# Mutating a minibinder against a DUF1642 domain-containing protein

The target is a DUF1642 domain-containing protein from Streptococcus suis.

Target sequence: MYTVEIPDPNSYCDYRYLSRNENGICLDASNNTKWKQKKRNQFTESEIKQDFEWAWDAGFAKEVGDD

Starting binder: MKFEELIESFIEQLPELLGGSNPKERKSLKASLSKFASLPPKEAQKKIVKILKAKHSVKEIRKALRKLEKYAKRKKDPVFEFFVIYLKYTLAKS

Here is the predicted structure of the unmutated complex.
Amino acid sequence: MYTVEIPDPNSYCDYRYLSRNENGICLDASNNTKWKQKKRNQFTESEIKQDFEWAWDAGFAKEVGDD
Amino acid sequence: MKFEELIESFIEQLPELLGGSNPKERKSLKASLSKFASLPPKEAQKKIVKILKAKHSVKEIRKALRKLEKYAKRKKDPVFEFFVIYLKYTLAKS
């Protein structure tokens, strides 16, 4: 499982990342230092490559547990 | 979505926001940006910023990218939204 974090220079929150909601994949933000541990923020390699292949190729995906 | 498709969408939207009514400038910008579709994504975004800064102020570019981010949110297109946010970051670092 992987998380995808994005640097956002205008974000009010400390963290900006790919998440899920009732409508599908979205971008979310929080100050929660444990955001990577939440299931809704975790994706398989296949899920990321399907729609966010460029983000995968650019190295934005990090495996859960790779601190 | 493949990076080439993202670049094509970006090319279609951005020149209208920055080029105003000048068709020749829009065509020239599209030609320049099309060359970056085959590059590694982070390198392509750096080159996009460089080309834009050669013709426009950072303030103008930032304003256009905010409009594109809002457009991506309206269309519920998180892939394009991600691309625009990273481009804003690349601009800020340039």

All structures and binding effects here are computed, not measured, and may be mistaken.

## Trial 1: R to A at position 26, K to H at 42, F to M at 82

Binder R26 makes no steady contact, while K42 touches target A58 and F60. F82, on helix 5, sits among hydrophobic target residues including I6, L18, F52 and W54.

Computed binding holds level, so the starting design remains the running best. H42 loses its contacts, but M82 keeps much of the packing and adds target L27. Flexible methionine apparently can replace the ring.

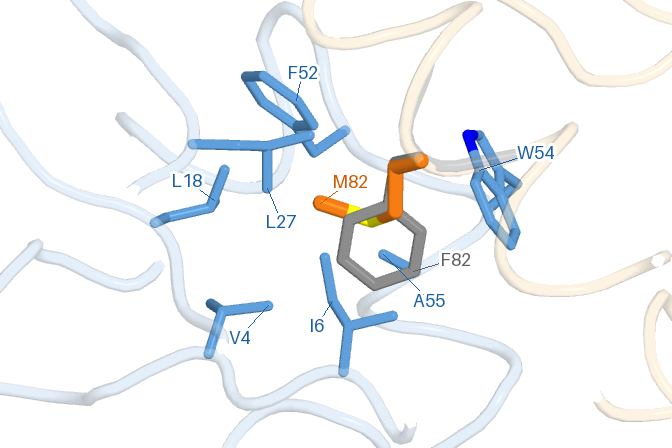
F to M at position 82 near target I6, L27 and W54, with the old side chain gray, the new one orange and target residues blue. Here and below, any dashes link polar atoms that lie close in one sampled model; the description keeps to bonds found in a majority of the models.

## Trial 2: L to W at position 6, K to H at 88

Binder L6, on helix 1, rests against target W54, and K88 against target P9.

Expected affinity is about unchanged, and neither mutation stays. H88 adds a hydrogen bond to target N10, but binder W6 and F3 lose W54, perhaps cancelling the gain.

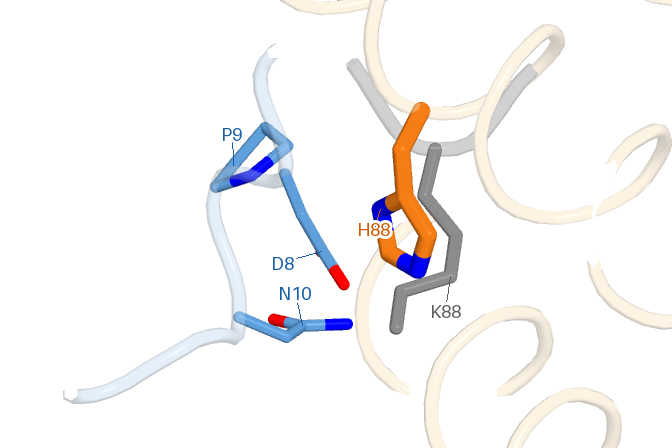
K to H at position 88, beside target D8, P9 and N10.

## Trial 3: P to I at position 41, F to I at 82, K to Y at 88

Binder P41, on helix 3, touches target W54, F82 fills the hydrophobic patch, and K88 meets target P9.

Computed binding drops sharply, and the set is rejected. No reliable complex emerges. Branched isoleucine may fit the patch poorly, but any of the three could be responsible.

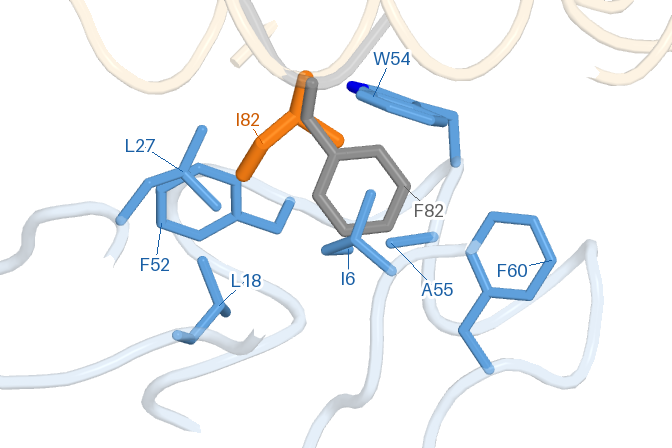
F to I at position 82, among target I6, L18, F52 and W54.

## Trial 4: Q to H at position 45, P to G at 78, F to Y at 82

Binder Q45 grazes target W54, P78 lies against target F52, and F82 occupies the patch.

These mutations are expected to reduce affinity greatly and are dropped. The binder's placement becomes uncertain. Glycine might loosen helix 5, or tyrosine might bury an unpartnered hydroxyl.

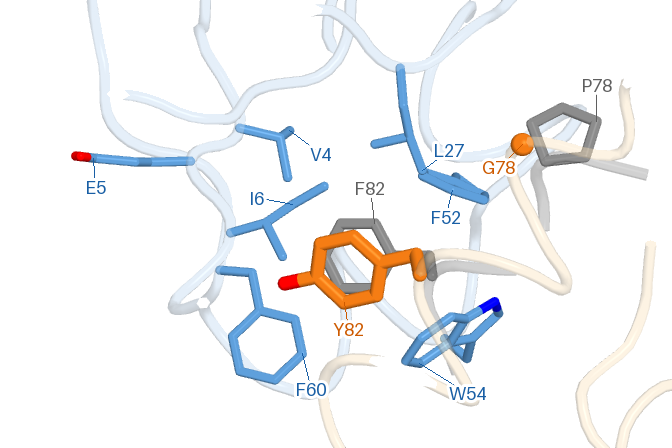
F to Y at position 82 and P to G at 78, near target I6, F52 and W54.

## Trial 5: L to F at position 17, V to S at 79, F to M at 82

Binder L17 has no steady target partner. V79 touches target D51 and F52, beside F82's patch.

Computed binding goes up, and this becomes the running best. S79 hydrogen-bonds to W54 and the D51 backbone, while M82 stays in the patch. Since M82 brought no net gain in trial 1, the serine's polar contacts are the likeliest explanation, though F17 could act indirectly.

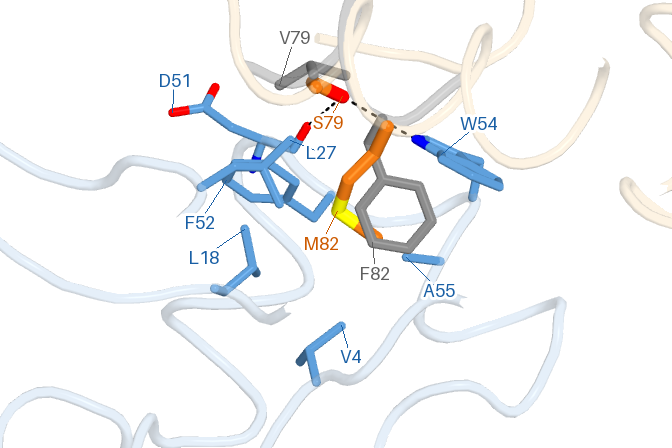
F to M at position 82 and V to S at 79, near target D51, F52 and W54.

## Trial 6: K to Y at position 42, E to L at 69

Binder K42 hydrogen-bonds to the target's A58 backbone. E69, on helix 4, sits near the like-charged target D8.

The pair is expected to reduce affinity and is discarded. Neither replacement makes steady contact, and the binder loses packing on target P7, P9 and D57, which may outweigh any relief of repulsion.

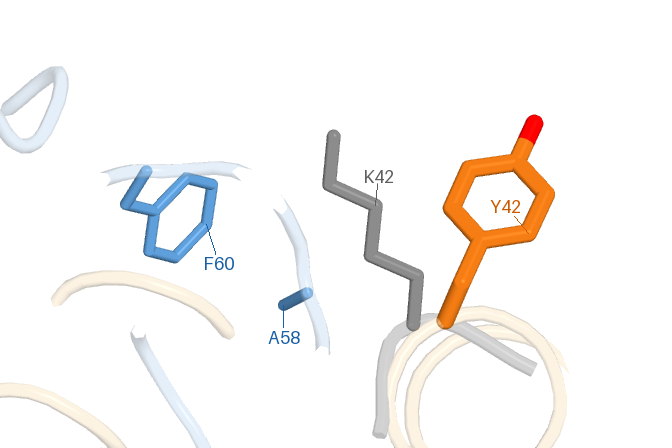
K to Y at position 42, near target A58 and F60.

## Trial 7: I to L at position 7, Y to F at 86

Binder I7 lacks steady contacts, whereas Y86, on helix 5, touches target I6, P7 and F60.

Computed binding scarcely moves, and the running best stands. F86 keeps the same partners, suggesting that the ring does the packing here.

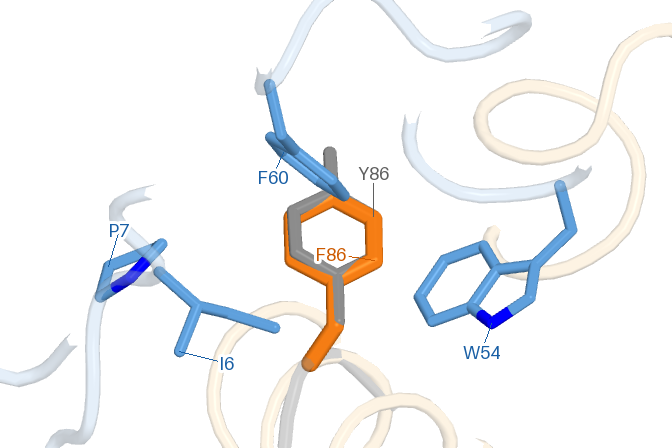
Y to F at position 86, beside target I6, P7 and F60.

## Trial 8: S to G at position 79, E to I at 81, I to V at 85

All three lie on helix 5. S79 hydrogen-bonds to target D51 and W54, E81 forms a salt bridge with target R16, and I85 touches target I6 and D8.

Computed binding falls steeply, so none is kept. No dependable arrangement is found, plausibly because a hydroxyl, a charge and some packing vanish together.

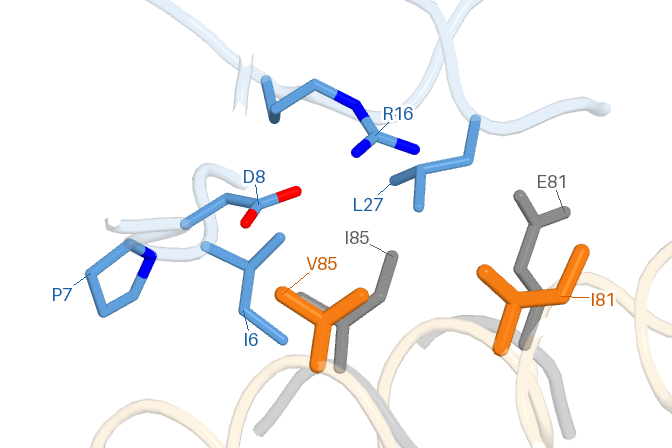
I to V at position 85 and E to I at 81, near target I6, D8 and R16.

## Trial 9: L to V at position 6, Y to L at 89

Binder L6 leans on target W54, and Y89, late in helix 5, on target P7.

The pair is expected to enhance affinity and enters the running best. L89 retains P7, while V6 only brushes W54. Binder M82 exchanges target L18 and L27 for A55 and F60, and Y86 gains W54, so the smaller side chains may let helix 5 settle differently.

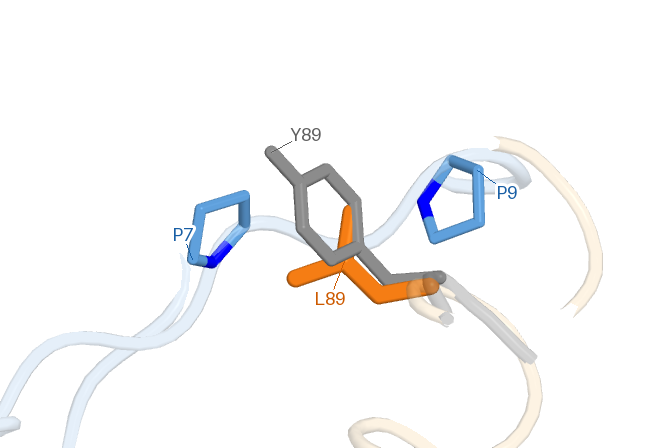
Y to L at position 89, beside target P7 and P9.

## Trial 10: M to Q at position 82, Y to R at 86, K to F at 88

Binder M82 and Y86 both cover target I6, W54 and F60. K88 now forms a salt bridge with target D8 and a hydrogen bond with N10.

Computed binding goes down, and the mutations are set aside. The binder docks differently, with Q82 and R86 hydrogen-bonding to the target backbone at I25 and D51, respectively, and F88 reaching target L27. Polar side chains probably suit the hydrophobic patch poorly.

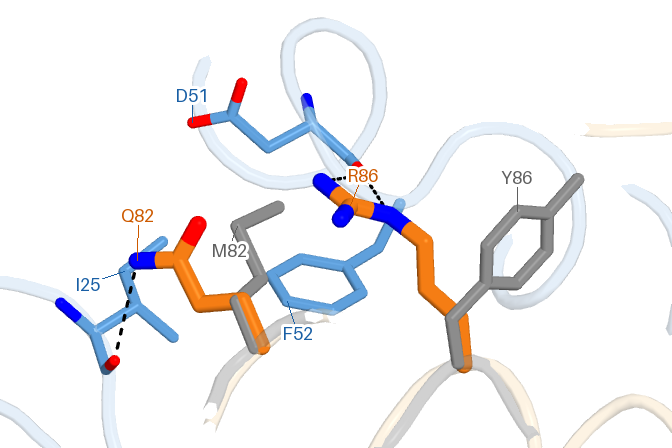
M to Q at position 82 and Y to R at 86, near target I25, D51 and F52, with the old binder overlaid on the new pose.

## Trial 11: K to S at position 2, F to T at 3, P to A at 78

Near the binder's N-terminus, K2 skims target E53 and F3 lies against target W54. P78 touches target C26 and F52.

Computed binding goes up substantially, and all three are carried forward. T3 still touches W54 and adds a hydrogen bond to its backbone. A78 keeps proline's partners, and M82 regains target L18 and L27. The new bond and better seating of helix 5 may both contribute.

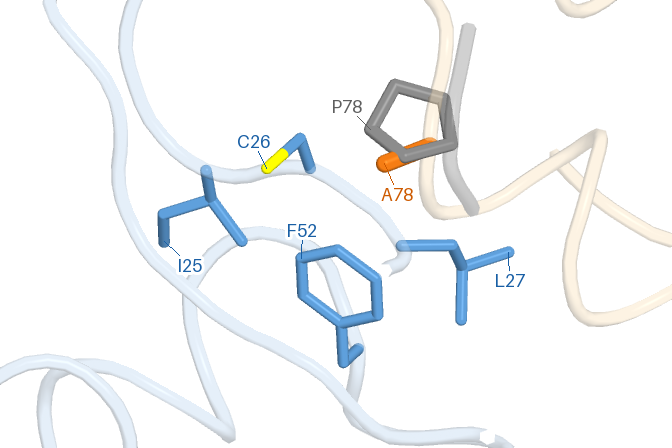
P to A at position 78, beside target C26 and F52.

## Trial 12: R to I at position 66, K to R at 76, Y to F at 86

Binder R66 has no steady partner, and K76, in a loop, grazes target N23. Y86 touches target I6, W54, A58 and F60.

Expected affinity declines, leaving the running best in place. R76 hydrogen-bonds to N23, but F86 loses I6 and A58. Binder M1 shifts its backbone pairing away from target Q50, and T3 loses its hydrogen bond. F86 was tolerated in trial 7, so it may not be the cause.

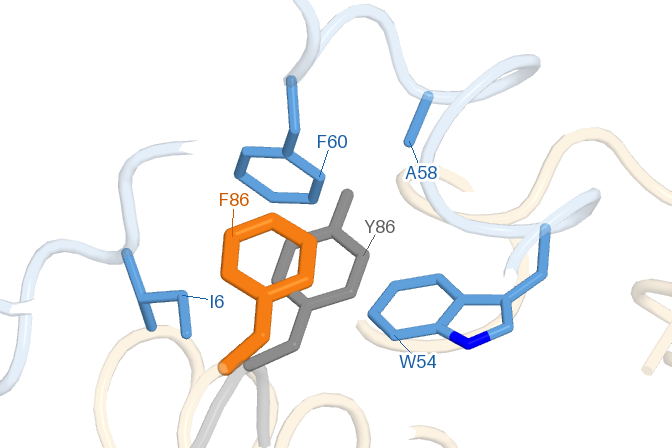
Y to F at position 86, near target I6, W54, A58 and F60.

## Trial 13: E to K at position 16, A to V at 44, K to R at 76

Binder E16 and A44, on helices 1 and 3, make no steady contact, and K76 brushes target N23.

A large reduction in affinity is expected, and the set is rejected. The contacts are essentially unchanged and do not explain it.

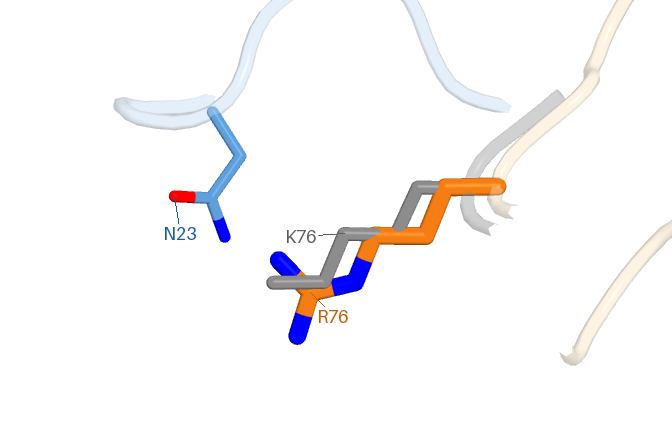
K to R at position 76, near target N23.

## Trial 14: K to H at position 42, K to E at 55, E to Q at 69

Binder K42 and K55, on helix 3, have no steady partners in the running best. E69 lies near target D8.

Computed binding goes down, and nothing is kept. Q69 only skims target D8 and R16, while binder K88 loses P9. As in trial 6, a set that removes this like charge brings no benefit.

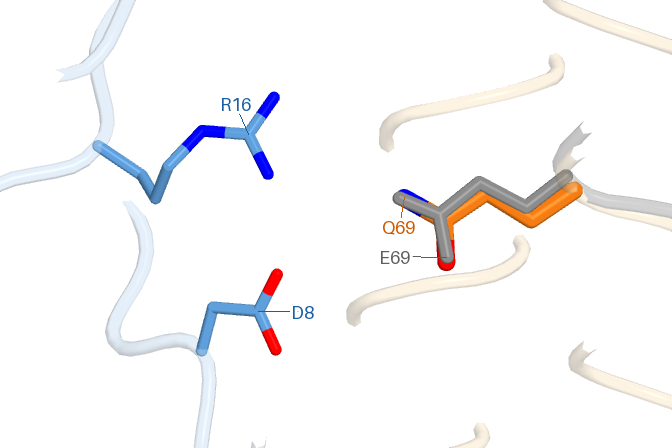
E to Q at position 69, near target D8 and R16.

## Trial 15: P to M at position 41, F to Y at 83, A to P at 92

Binder P41 touches target W54 and D57, F83 touches W54, and A92 meets target P9.

The trio is expected to reduce affinity markedly and is dropped. M41 and Y83 retain W54, but the D57 and P9 contacts disappear and the N-terminus shifts as in trial 12. Proline may disrupt the end of helix 5.

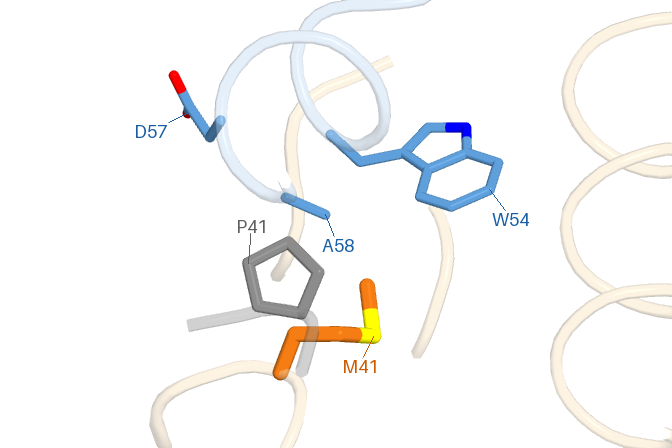
P to M at position 41, near target W54, D57 and A58.

## Trial 16: K to H at position 42, K to G at 76, S to N at 79

Binder K42 has no steady contact, K76 grazes target N23, and S79 hydrogen-bonds to target D51 and W54.

Computed binding plunges, so the running best stands. N79 keeps serine's bonds, yet the N-terminus shifts and T3 loses its own. The larger asparagine may crowd the site.

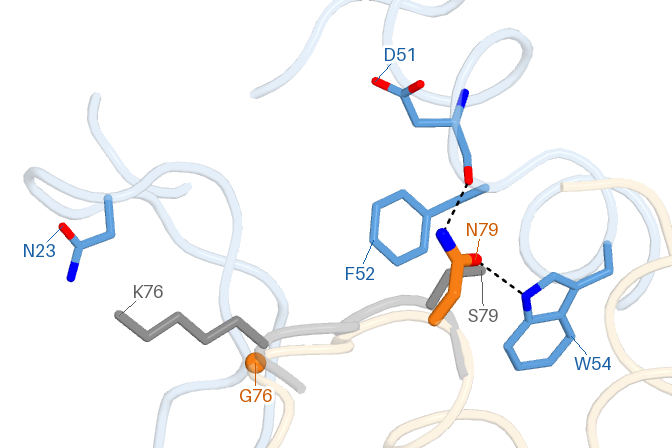
S to N at position 79 and K to G at 76, near target N23, D51 and W54.

## Trial 17: K to G at position 76, F to Y at 83

Binder K76 lightly touches target N23, and F83 rests on target W54.

Computed binding stays about even, and the pair is not adopted. G76 leaves N23, while Y83 keeps W54. Their tolerance here points toward the other mutations in trials 15 and 16.

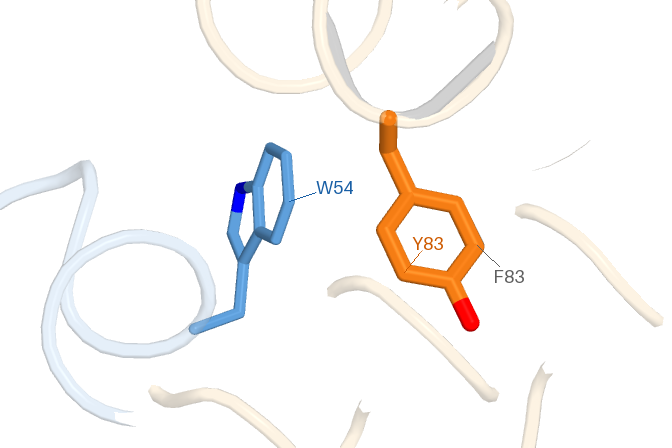
F to Y at position 83, beside target W54.

## Trial 18: P to A at position 41, E to D at 81, F to K at 83

Binder P41 and F83 both contact target W54, and E81 pairs with target R16.

Expected affinity drops heavily, and all three are discarded. The shorter D81 loses the salt bridge, A41 only grazes W54, and K83 sets a charged side chain against that ring. Each could plausibly cost binding.

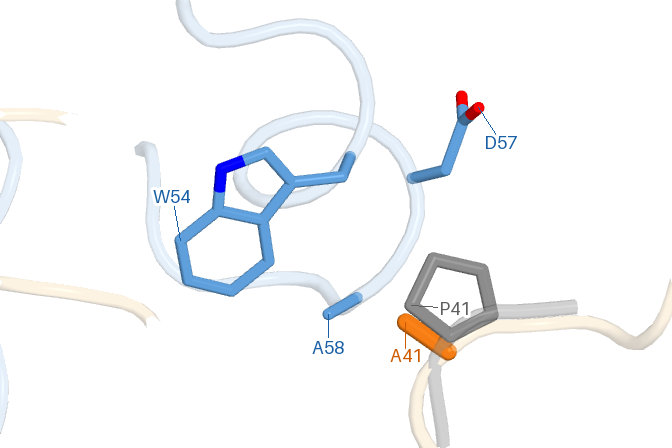
P to A at position 41, near target W54, D57 and A58.

## Trial 19: S to N at position 2, T to K at 3, A to Y at 78

Binder S2 skims target E53, T3 hydrogen-bonds to the target's W54 backbone, and A78 touches target C26 and F52.

Computed binding goes far down, and the set is rejected. N2 packs against E53 and Y78 adds target L27, but K3 loses the hydrogen bond, M1 shifts and Y86 leaves W54. The added bulk may unseat the binder.

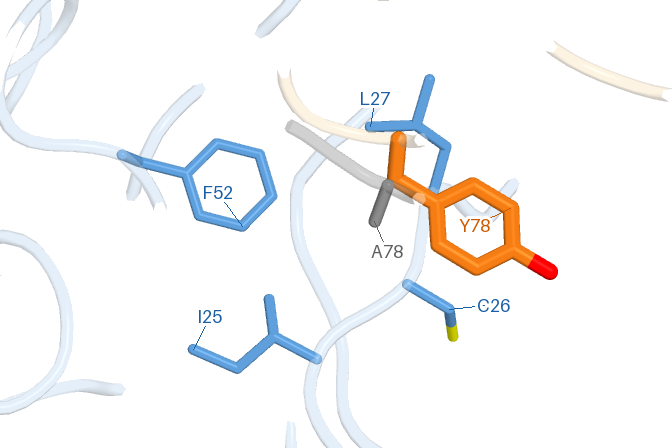
A to Y at position 78, near target C26, L27 and F52.

## What the predictions favor

The overall best is the design from trial 11, with computed binding far above the start. It carries the mutations from trials 5, 9 and 11.

Final binder: MSTEEVIESFIEQLPEFLGGSNPKERKSLKASLSKFASLPPKEAQKKIVKILKAKHSVKEIRKALRKLEKYAKRKKDASFEMFVIYLKLTLAKS

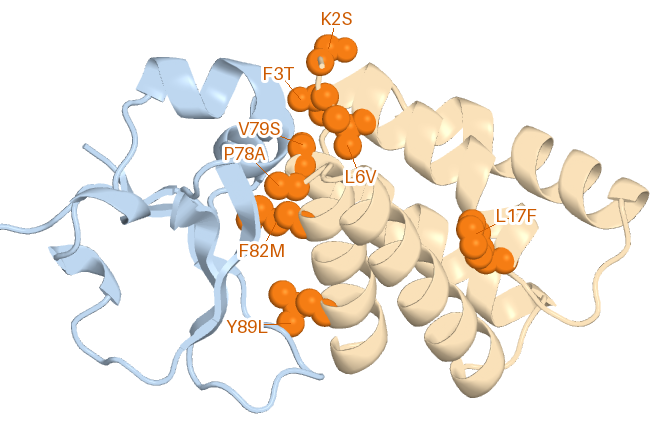
The final complex, with the target pale blue, the binder pale orange and side chains that differ from the start as orange spheres.

The predictions favor a binder that lays helix 5 across the target's hydrophobic patch and surrounds W54. That means methionine or phenylalanine at binder position 82, aromatic rings at 83 and 86, and proline at 41. Small hydroxyl-bearing residues, T3 and S79, supply hydrogen bonds around target W54 and D51, while the M1 backbone pairs with target Q50.

At the edges, the favored design has E81 reaching target R16 and K88 meeting target D8 and N10. Modest nonpolar side chains serve at binder positions 6, 78, 85, 89 and 92.

Because mutations came in groups, individual blame remains uncertain. Still, the predictions argue against strongly polar residues at 82 and 86, lysine at 83, shortening E81, added bulk at 78 or 79, and glycine or new proline within helix 5.